The target was a nuclear transport factor 2 family protein from Actinomycetes.

Target sequence: MCEGSGTVSVLDELVRMETEGWQALTTPSGADYYDEHLTANAMMAFPFGVMGREEAVESLRAGDPWASFEISEPQVVELTDDSAILVYRASAQREGAPAYTAVMTSVFVREDGRWLLAFHQQSPT

Starting antibody Fv, with heavy (HC) and light (LC) chains each numbered sequentially: VH: EVQLQQSGPELVRPGASMKISCKASGYTFTDYVMNWVKQSHGKNLEWIGLIYSAIGLRSYNQKFKGKATLTVDKSSSTAYMELLSLTSEDSAVYYCARDGVITSGGGRAAYWGQGTTLTVSS VL: QAVVTQESALTTSPGETVTLTCRSSTGIDSTRDYANWVQEKPDHLFTGLIGGTSNRFPGVPARFSGSLIGDKAALTITGAQTEDEAIYFCALQRGARLVFGGGTKLTVL

Computed backbone of the complex, before any changes:
């Protein structure tokens, strides 16, 4: 006999975390989410290079808010009990601009019972 | 052929603001990063910052935070740099420069605009 | 914080091999730092030569090569030509950030 539906899959947890981040980025203070949810040694990779934690947060803080976003086709690769990779497609739009689309890779680790983002990479499509 | 055409020279008074444009052609504007560089008195180069055209992500040299603001207009393939609260120390030649083929480890400032001379005088 | 240092001037002759160097006050970490080299010719004509420490940009002559030598980045011109007389800037990259050196004036006599 299974317990009720109180168990949440790793995929569902990580999609929720990623969605909260995107939702935060629709506001002017969205970078604060990442300042709270990045590991100390986190990196973000873009076609122009790899940013460390401080540079990434600063760059997100300097950017304009997204008007809308959509996450689709999420997949998870569980590496250990405390680490996983989330891969998904994103579509996002700024006010008055064409949509940005990319395949996203986010690596999460669990520290002190919380998921934190250790690595994020964007592959534009 | 990658080409970066900058706006013409400017003479402005202290305290004013001004915006330099950089019109790009010969490549897909949203695939690349545009850097901005200051050359003081025909000598030293200082990196001001960059903007990733696809998403408007910006990174600034700390020296230029509050002084420079980088933007793009994707529909016209044009990058902009606005300089605020101008002083005589802002007199310089300013360049836009696109990165080269992006590989692991980067490839920065491969293609340069012709430069925009800014003179701040009273 | 980093200060990037280059030779202020070098002289060479046509056909000779010359190496320009680039050093950082905070050192160069080969696993995350990359050198870029840019040439300035008269009337503010700037051309990128090398990115990613050793990768020539399209159209750059093969006589230009980039490397790390000890604790420095290096631009080597093998078989210098008179048209190589120019100012050469090193730019050290970490992440998005880029720090230029003071430039080396190369004279070819």
């Amino acid at each position: 006999m299974c317990e009720g539906s109180g168990t949440v899959s790793v995929l569902d947890e990580l999609v929720r975390m990623e969605t909260e981040g995107w939702q935060a980025l629709t506001t002017p203070s969205g970078a604060d989410y990442y300042d709270e949810h990045l590991t100390a040694n986190a990196m973000m990779a873009f076609p122009f290079g790899v940013m460390g934690r401080e540079e990434a947060v600063e760059s997100l803080r300097a950017g304009d808010p997204w008007a809308s976003f959509e996450i689709s086709e999420p997949q998870v690769v569980e590496l250990t009990d405390d680490s996983a990779i989330l891969v998904y497609r994103a579509s996002a739009q700024r006010e008055g601009a064409p949509a940005y689309t990319a395949v996203m890779t986010s690596v999460f680790v669990r520290e002190d019972g919380r998921w934190l983002l250790a690595f994020h990479q964007q592959s534009p499509t | 052929e990658v080409q970066l055409q900058q706006s013409g020279p400017e003479l402005v008074r202290p305290g004013a603001s001004m915006k330099i444009s950089c019109k790009a052609s010969g490549y897909t504007f949203t695939d690349y990063v545009m850097n901005w560089v200051k050359q003081s008195h025909g000598k030293n180069l200082e990196w001001i910052g960059l903007i990733y055209s696809a998403i408007g992500l910006r990174s600034y040299n700390q020296k230029f935070k509050g002084k420079a603001t980088l933007t793009v207009d994707k529909s016209s393939s044009t990058a902009y740099m606005e300089l605020l609260s101008l002083t005589s120390e802002d007199s310089a030649v300013y360049y836009c420069a696109r990165d080269g083929v992006i590989t692991s480890g980067g490839g920065r400032a491969a293609y340069w605009g012709q430069g925009t001379t800014l003179t701040v005088s009273s | 914080q980093a200060v990037v240092t280059q030779e202020s001037a070098l002289t060479t002759s046509p056909g000779e091999t010359v190496t320009l160097t680039c050093r950082s006050s905070t050192g160069i970490d080969s696993t995350r730092d990359y050198a870029n080299w840019v040439q300035e010719k008269p009337d503010h004509l700037f051309t990128g030569l090398i990115g990613g420490t050793s990768n020539r940009f399209p159209g750059v002559p093969a006589r230009f090569s980039g490397s790390l030598i000890g604790d420095k980045a290096a631009l080597t011109i093998t078989g210098a030509q008179t048209e190589d007389e120019a100012i050469y800037f090193c730019a050290l990259q970490r992440g998005a950030r880029l720090v230029f050196g003071g430039g080396t004036k190369l004279t070819v006599l």

All the complexes were modelled, and the binding outcomes drawn from them are predictions rather than measurements.

## Mutant 1: HC 57 and 59

HC Leu57→Val with HC Ser59→His was predicted to be strongly affinity-reducing. In the starting design, our first template, HC Leu57 lay against target Phe46, Phe48 and Ser59, while HC Ser59 hydrogen-bonded to target Glu55. The mutant could not be placed reliably, leaving no new contacts to inspect. Valine may have fallen short of the aromatic rings, or histidine may have crowded a site suited to serine.

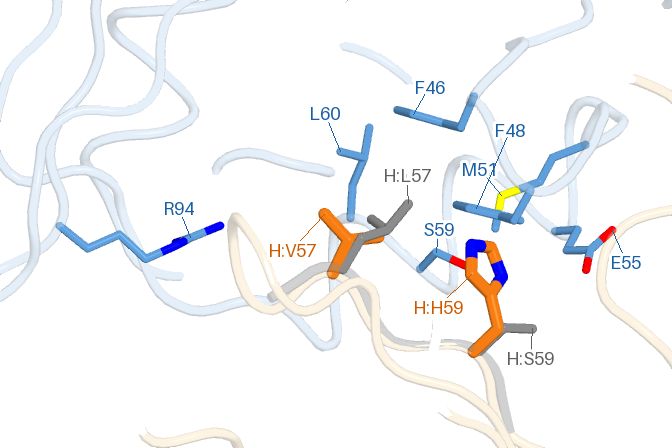
HC Leu57→Val and Ser59→His are overlaid on the template pose near target Phe46, Phe48 and Glu55, with old side chains gray, new ones orange and target residues blue. Throughout, dashed lines are the polar contacts of just the one model drawn; the text counts only contacts that most of the models share.

## Mutant 2: HC 50 and 58

With HC Leu50→Ile and HC Arg58→His in place, predicted binding fell sharply. HC Leu50 had only grazed target Phe48, but HC Arg58 had made a salt bridge to target Asp64 and a backbone hydrogen bond to target Ser59. No dependable pose emerged. I suspect the shorter, mostly neutral histidine could not sustain the salt bridge, although the substitutions were not separated.

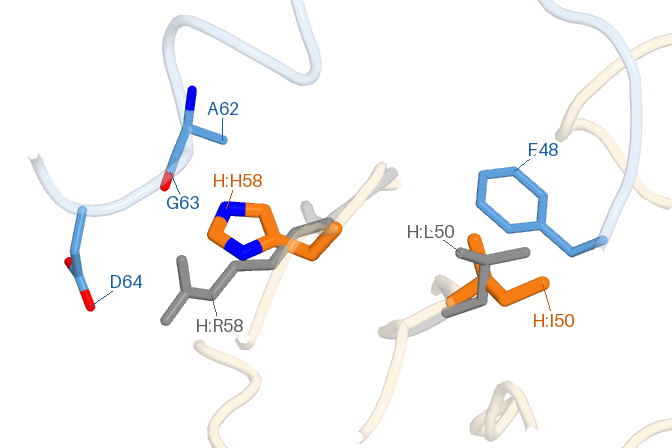
HC Arg58→His and Leu50→Ile are overlaid on the template pose beside target Phe48, Ala62 and Asp64.

## Mutant 3: HC 57 and LC 93

Per the model, HC Leu57→Val with LC Gln93→Phe probably lowered affinity a great deal. Both original residues bordered target Phe48, the leucine closely and the glutamine marginally, and the mutant's binding mode was uncertain. A second loss involving this valine suggested that leucine's reach mattered, though the bulky phenylalanine could also have interfered.

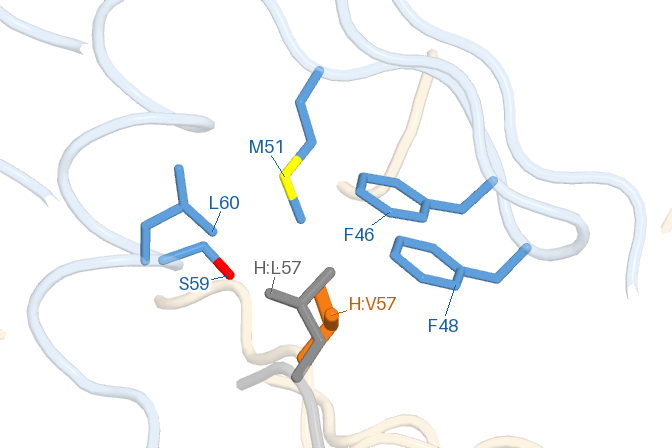
HC Leu57→Val is shown with target Phe46, Phe48, Met51 and Ser59.

## Mutant 4: HC 52 and 55

HC Tyr52→Asn with HC Ile55→Glu was computed to be severely affinity-reducing. HC Tyr52 had covered target Pro47 and Phe48. HC Ile55 had nestled among target Phe46, Trp66 and Tyr100, with a backbone hydrogen bond to target Arg94. There was no trustworthy new pose, but a small amide and a carboxylate seemed poor replacements against so much nonpolar surface.

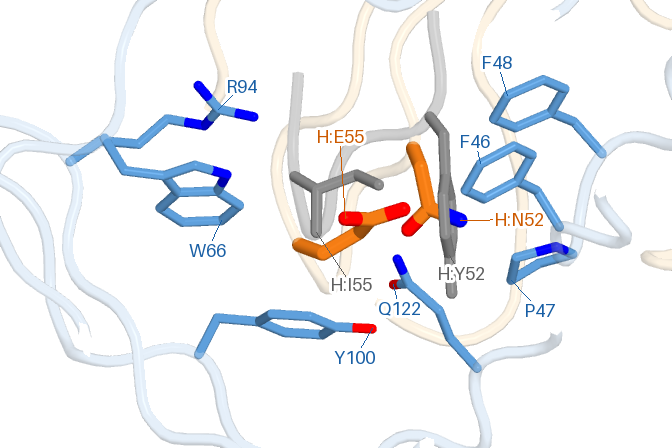
HC Ile55→Glu and Tyr52→Asn appear with target Phe46, Pro47, Phe48, Trp66 and Tyr100.

## Mutant 5: HC 102 and LC 95

With HC Ile102→Met and LC Gly95→Ala, modelled binding fell. HC Ile102 had made no consistent contact, whereas methionine reached target Pro47 and Phe48. The LC alanine brushed target Val50 and Glu55, as glycine had, and also target Met51. HC Arg58 gained packing against target Ala62. These additions did not explain the loss, a reminder that a larger interface need not be a better one.

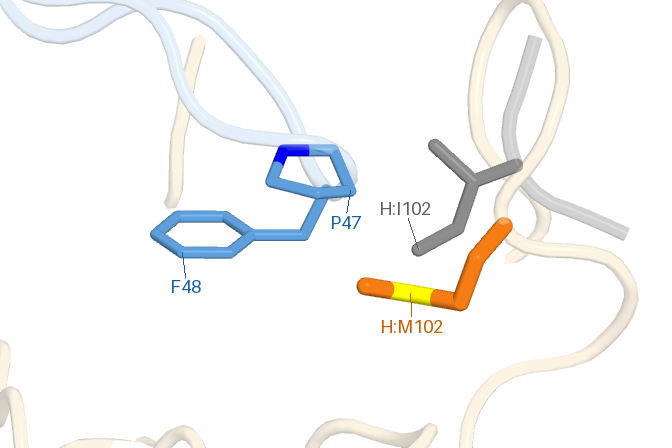
HC Ile102→Met is drawn beside target Pro47 and Phe48.

## Mutant 6: HC 55 and LC 97

According to the model, HC Ile55→Lys with LC Arg97→Ser probably cost much of the affinity. In the template, HC Ile55 occupied the target's aromatic cluster and LC Arg97 formed a salt bridge with target Glu58. The mutant found no convincing orientation. Either change was a plausible cause, since lysine would bring charge into a hydrophobic site and serine could not form the salt bridge.

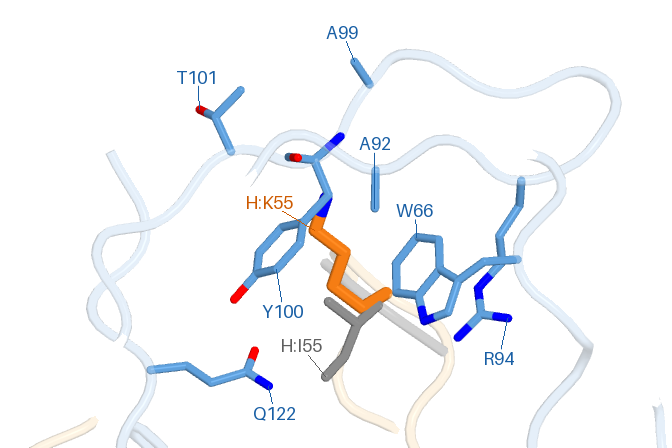
HC Ile55→Lys is overlaid on the template pose near target Trp66, Arg94 and Tyr100.

## Mutant 7: HC 55 and 58

The prediction for HC Ile55→Phe with HC Arg58→Gln was reduced affinity. Again the pose was too uncertain to read. Phenylalanine preserved isoleucine's hydrophobicity but might have fitted poorly between target Trp66 and Tyr100, while glutamine lacked the charge that had paired with target Asp64.

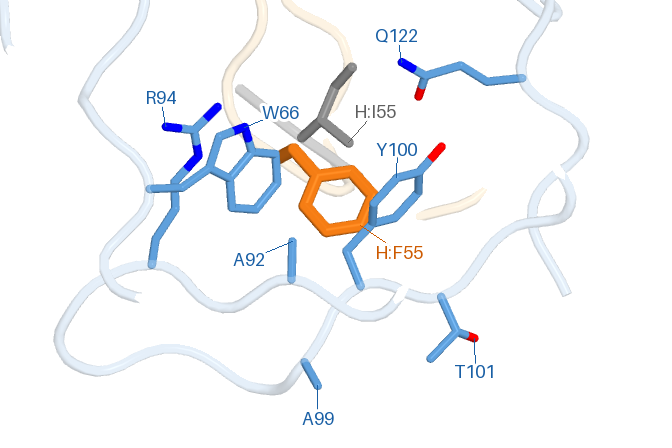
HC Ile55→Phe is superimposed on the template pose with target Trp66, Arg94 and Tyr100.

## Mutant 8: HC 52 and 59

Once HC Tyr52→Leu and HC Ser59→Lys were in place, predicted binding dropped steeply. The pair removed the ring lying on target Pro47 and Phe48 and the serine bonded to target Glu55, and no reliable complex resulted. Lysine might have looked attractive near a glutamate, but any such benefit was apparently outweighed by its length or by the missing ring.

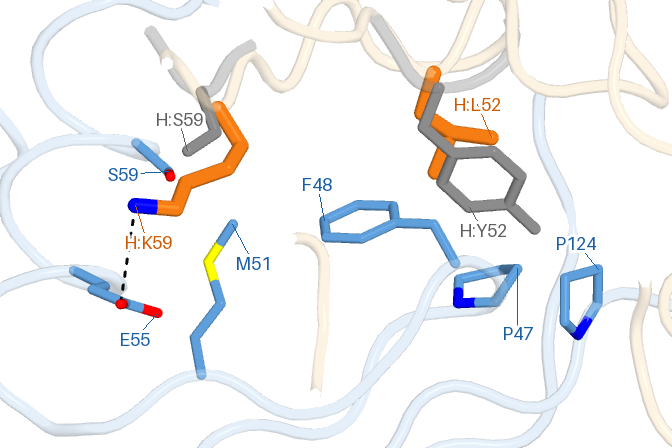
HC Tyr52→Leu and Ser59→Lys are shown with target Pro47, Phe48 and Glu55.

## Mutant 9: HC 52, 54 and 55

Per the model, HC Tyr52→Val, Ala54→Ile and Ile55→Glu together probably lowered affinity. Valine still met target Pro47 and Phe48, and the new isoleucine pressed on target Tyr100 and Pro124, where alanine had only skimmed that tyrosine. Glutamate kept the contact with target Tyr100 and the backbone bond to target Arg94, but lost target Phe46 and Trp66.

Nearby, HC Leu57 and Arg58 both let go of target Ser59, and HC Arg58 came close to the like charge of target Arg94. I read this as a less well seated loop, for which the added packing could not compensate.

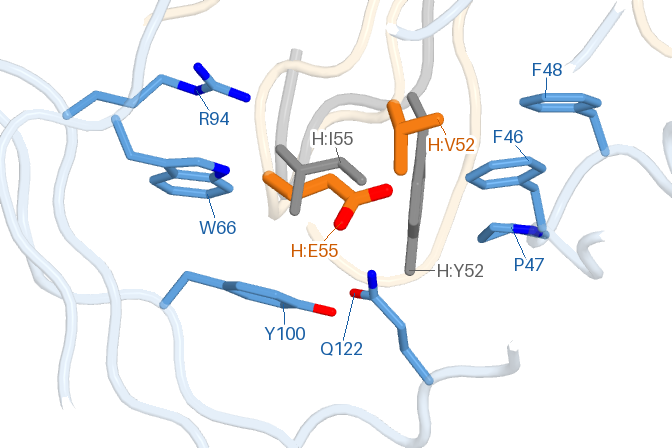
HC Ile55→Glu and Tyr52→Val appear among target Phe46, Pro47, Phe48, Trp66, Arg94 and Tyr100.

## Mutant 10: HC 34 and 54

HC Met34→Asn with HC Ala54→Pro was predicted to be affinity-enhancing, and this mutant became the template. Proline turned alanine's glancing touch on target Tyr100 into proper packing, and HC Tyr52 extended its contacts to target Phe46. Proline sits well against aromatic rings and may also have stiffened the loop. HC position 34 had no stable target contact before or after, though an indirect contribution remained possible.

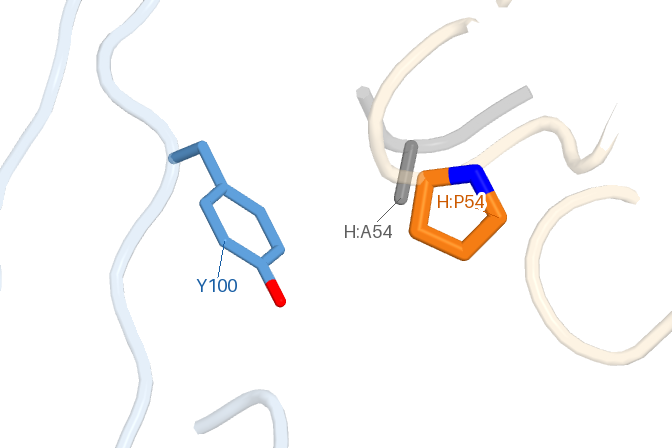
HC Ala54→Pro is shown beside target Tyr100.

## Mutant 11: HC 53 and 101

With HC Ser53→Asp and HC Val101→Phe added to the new template, computed binding fell. Neither position engaged the target consistently in either form, yet HC Tyr52 lost its contact with target Phe46. The adjacent aspartate may have disturbed that tyrosine, but the phenylalanine could not be ruled out.

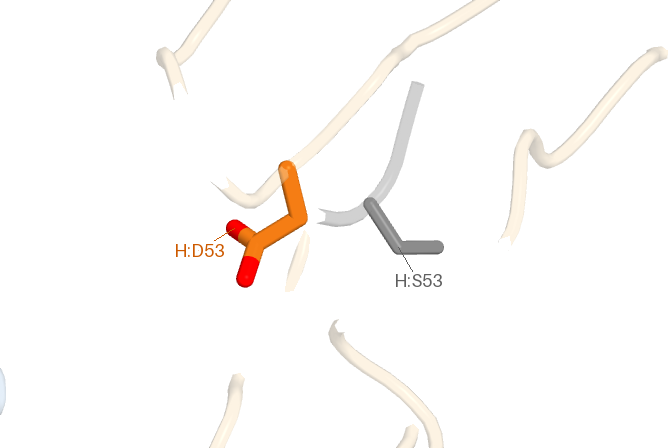
HC Ser53→Asp is shown with no target residue near enough to draw.

## Mutant 12: HC 32 and LC 97

The model indicated that HC Tyr32→Phe with LC Arg97→Lys probably boosted affinity, and both passed into the template. Lysine preserved the salt bridge to target Glu58, and neither ring at HC 32 held a lasting target contact. Elsewhere, HC Arg108 recovered a hydrogen bond to the backbone of target Phe48, seen earlier in the starting design. That suggested an indirect benefit, which could have come from either substitution.

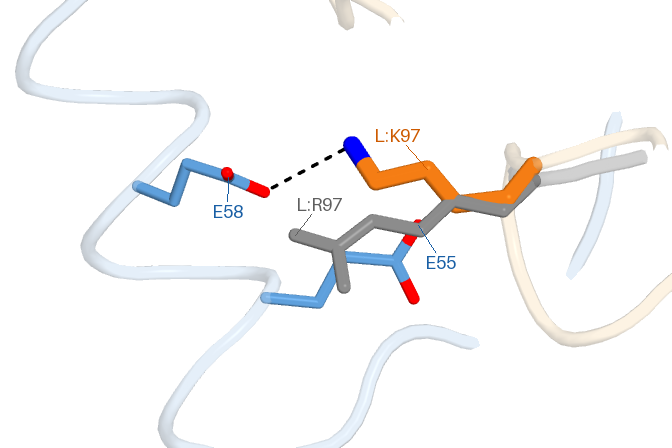
LC Arg97→Lys is drawn with target Glu55 and Glu58.

## Mutant 13: HC 50 and LC 95

HC Leu50→Met with LC Gly95→Tyr was computed to be strongly affinity-reducing. Methionine retained the packing that leucine now made on target Phe48. Tyrosine spread over target Val50, Met51 and Gly52, where glycine had made only faint contacts. HC Ile55 picked up target Phe46, and HC Ser59 and LC Lys97 engaged target Glu55.

Against this, HC Tyr52 lost target Phe46, and HC Arg58 and Arg108 lost their hydrogen bonds to the target backbone at Ala62 and Phe48, respectively. The large tyrosine may have shifted the Fv, trading useful contacts for poorer ones, although methionine could have shared the blame.

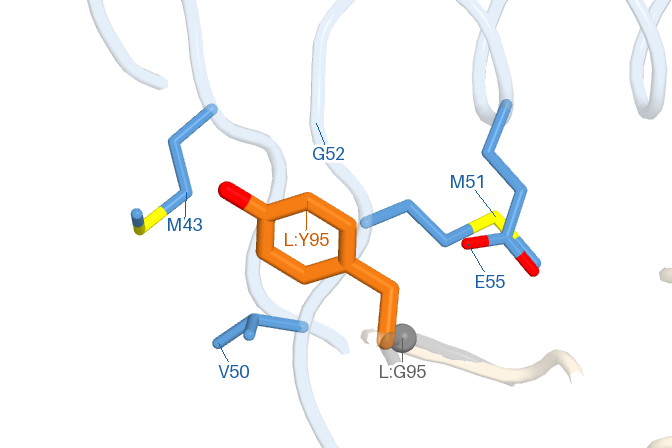
LC Gly95→Tyr appears with target Val50, Met51, Gly52 and Glu55.

## Mutant 14: HC 102 and 109, LC 97

With HC Ile102→Asp, HC Ala109→Asn and LC Lys97→Arg in place, predicted binding rose, and all three entered the template. The restored arginine kept the salt bridge to target Glu58 and also lay against target Glu55, plausibly a good use of its broad, charged head on this acidic helix. Neither HC position had a persistent target contact before or after. Since lysine and arginine had each arrived in an improved mutant, the reversion could not be given the credit alone.

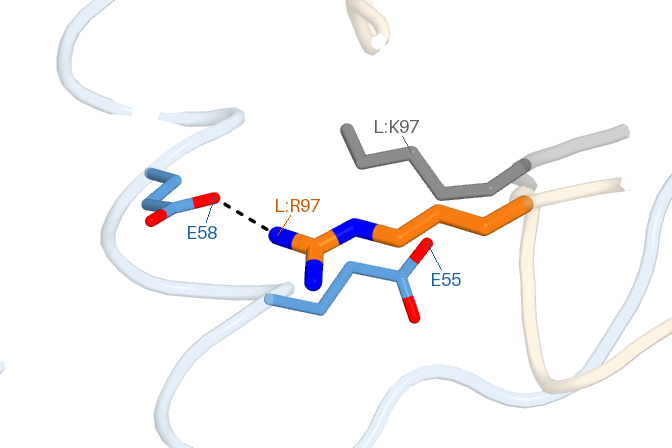
LC Lys97→Arg is shown beside target Glu55 and Glu58.

## Mutant 15: HC 101 and 105

Per the model, HC Val101→Phe with HC Gly105→Arg probably weakened binding. Phenylalanine reached target Pro47, which valine had not, while HC 105 remained without a regular partner. HC Leu57, however, lost a contact it had in the template with target Met51. This phenylalanine had now featured in two losses, hinting that bulk here unsettled packing elsewhere, though it was never tested alone.

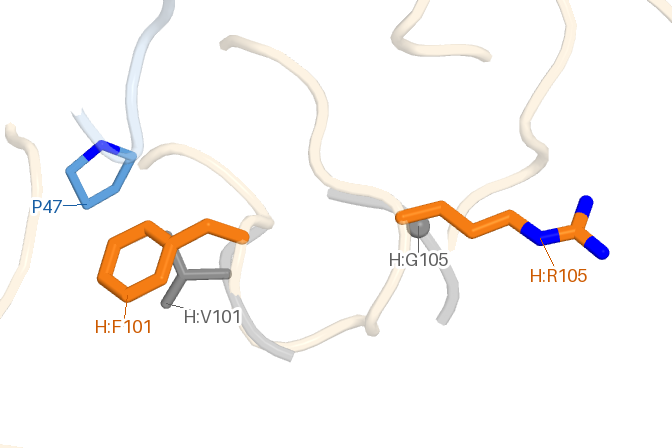
HC Val101→Phe and Gly105→Arg are drawn with target Pro47.

## Mutant 16: HC 33 and 55

The prediction for HC Val33→Leu with HC Ile55→Met was a large reduction in affinity. Leucine met target Phe48 as valine had. Methionine kept target Tyr100 and the backbone bond to target Arg94, but exchanged target Trp66 for target Phe46 and Gln122. Meanwhile HC Tyr52 lost target Phe46, and HC Leu57 lost target Met51 and Ser59. The longer side chains may have displaced their neighbours, so hydrophobicity alone seemed insufficient here.

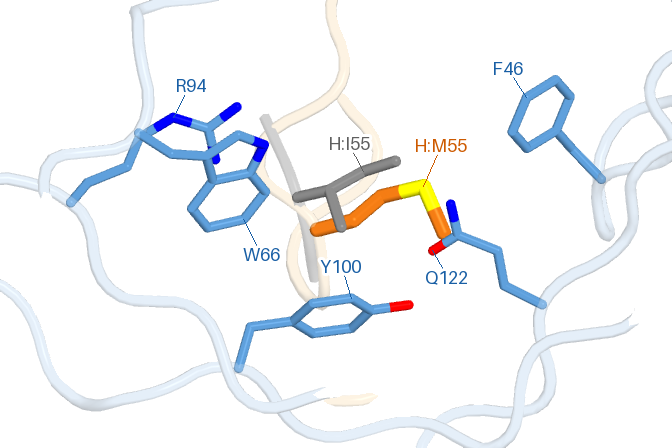
HC Ile55→Met is shown among target Phe46, Trp66, Arg94, Tyr100 and Gln122.

## The resulting design

The best design was mutant 14, predicted to bind far better than the start. It carried HC Tyr32→Phe, Met34→Asn, Ala54→Pro, Ile102→Asp and Ala109→Asn, with the LC back at its original sequence, and its interface was modelled with confidence.

Final sequence: VH: EVQLQQSGPELVRPGASMKISCKASGYTFTDFVNNWVKQSHGKNLEWIGLIYSPIGLRSYNQKFKGKATLTVDKSSSTAYMELLSLTSEDSAVYYCARDGVDTSGGGRNAYWGQGTTLTVSS VL: QAVVTQESALTTSPGETVTLTCRSSTGIDSTRDYANWVQEKPDHLFTGLIGGTSNRFPGVPARFSGSLIGDKAALTITGAQTEDEAIYFCALQRGARLVFGGGTKLTVL

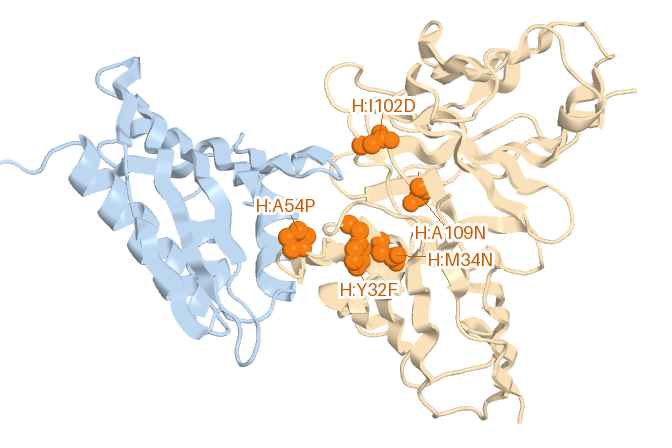
The whole final complex shows the target in pale blue and the binder in pale orange, with side chains that differ from the start as orange spheres.

## What the predictions favored

The predictions favored a closely fitted hydrophobic surface around target Phe48, supplied by HC Val33, Leu50, Tyr52 and Leu57 and LC Ala96, with HC Arg108 and LC Gln93 hydrogen-bonding to that residue's backbone. Beside it, they favored a branched aliphatic side chain, HC Ile55, against target Trp66 and Tyr100, and a compact proline at HC 54 against the same tyrosine. Positive charges belonged opposite the acids: HC Arg58 at target Asp64, and HC Lys65 with either arginine or lysine at LC 97 at target Glu58.

The changes to avoid, as far as combined substitutions could show, were charge or a different shape at HC 55, loss of the ring at HC 52, shortening at HC 57, and loss of positive charge at HC 58 or LC 97. Larger residues at HC 33, 59 and 101 or LC 95 also appeared only in poorer mutants, as did replacements for HC Leu50. The predicted gains came in mutants that kept the hydrophobic core and salt bridges and changed the residues around them.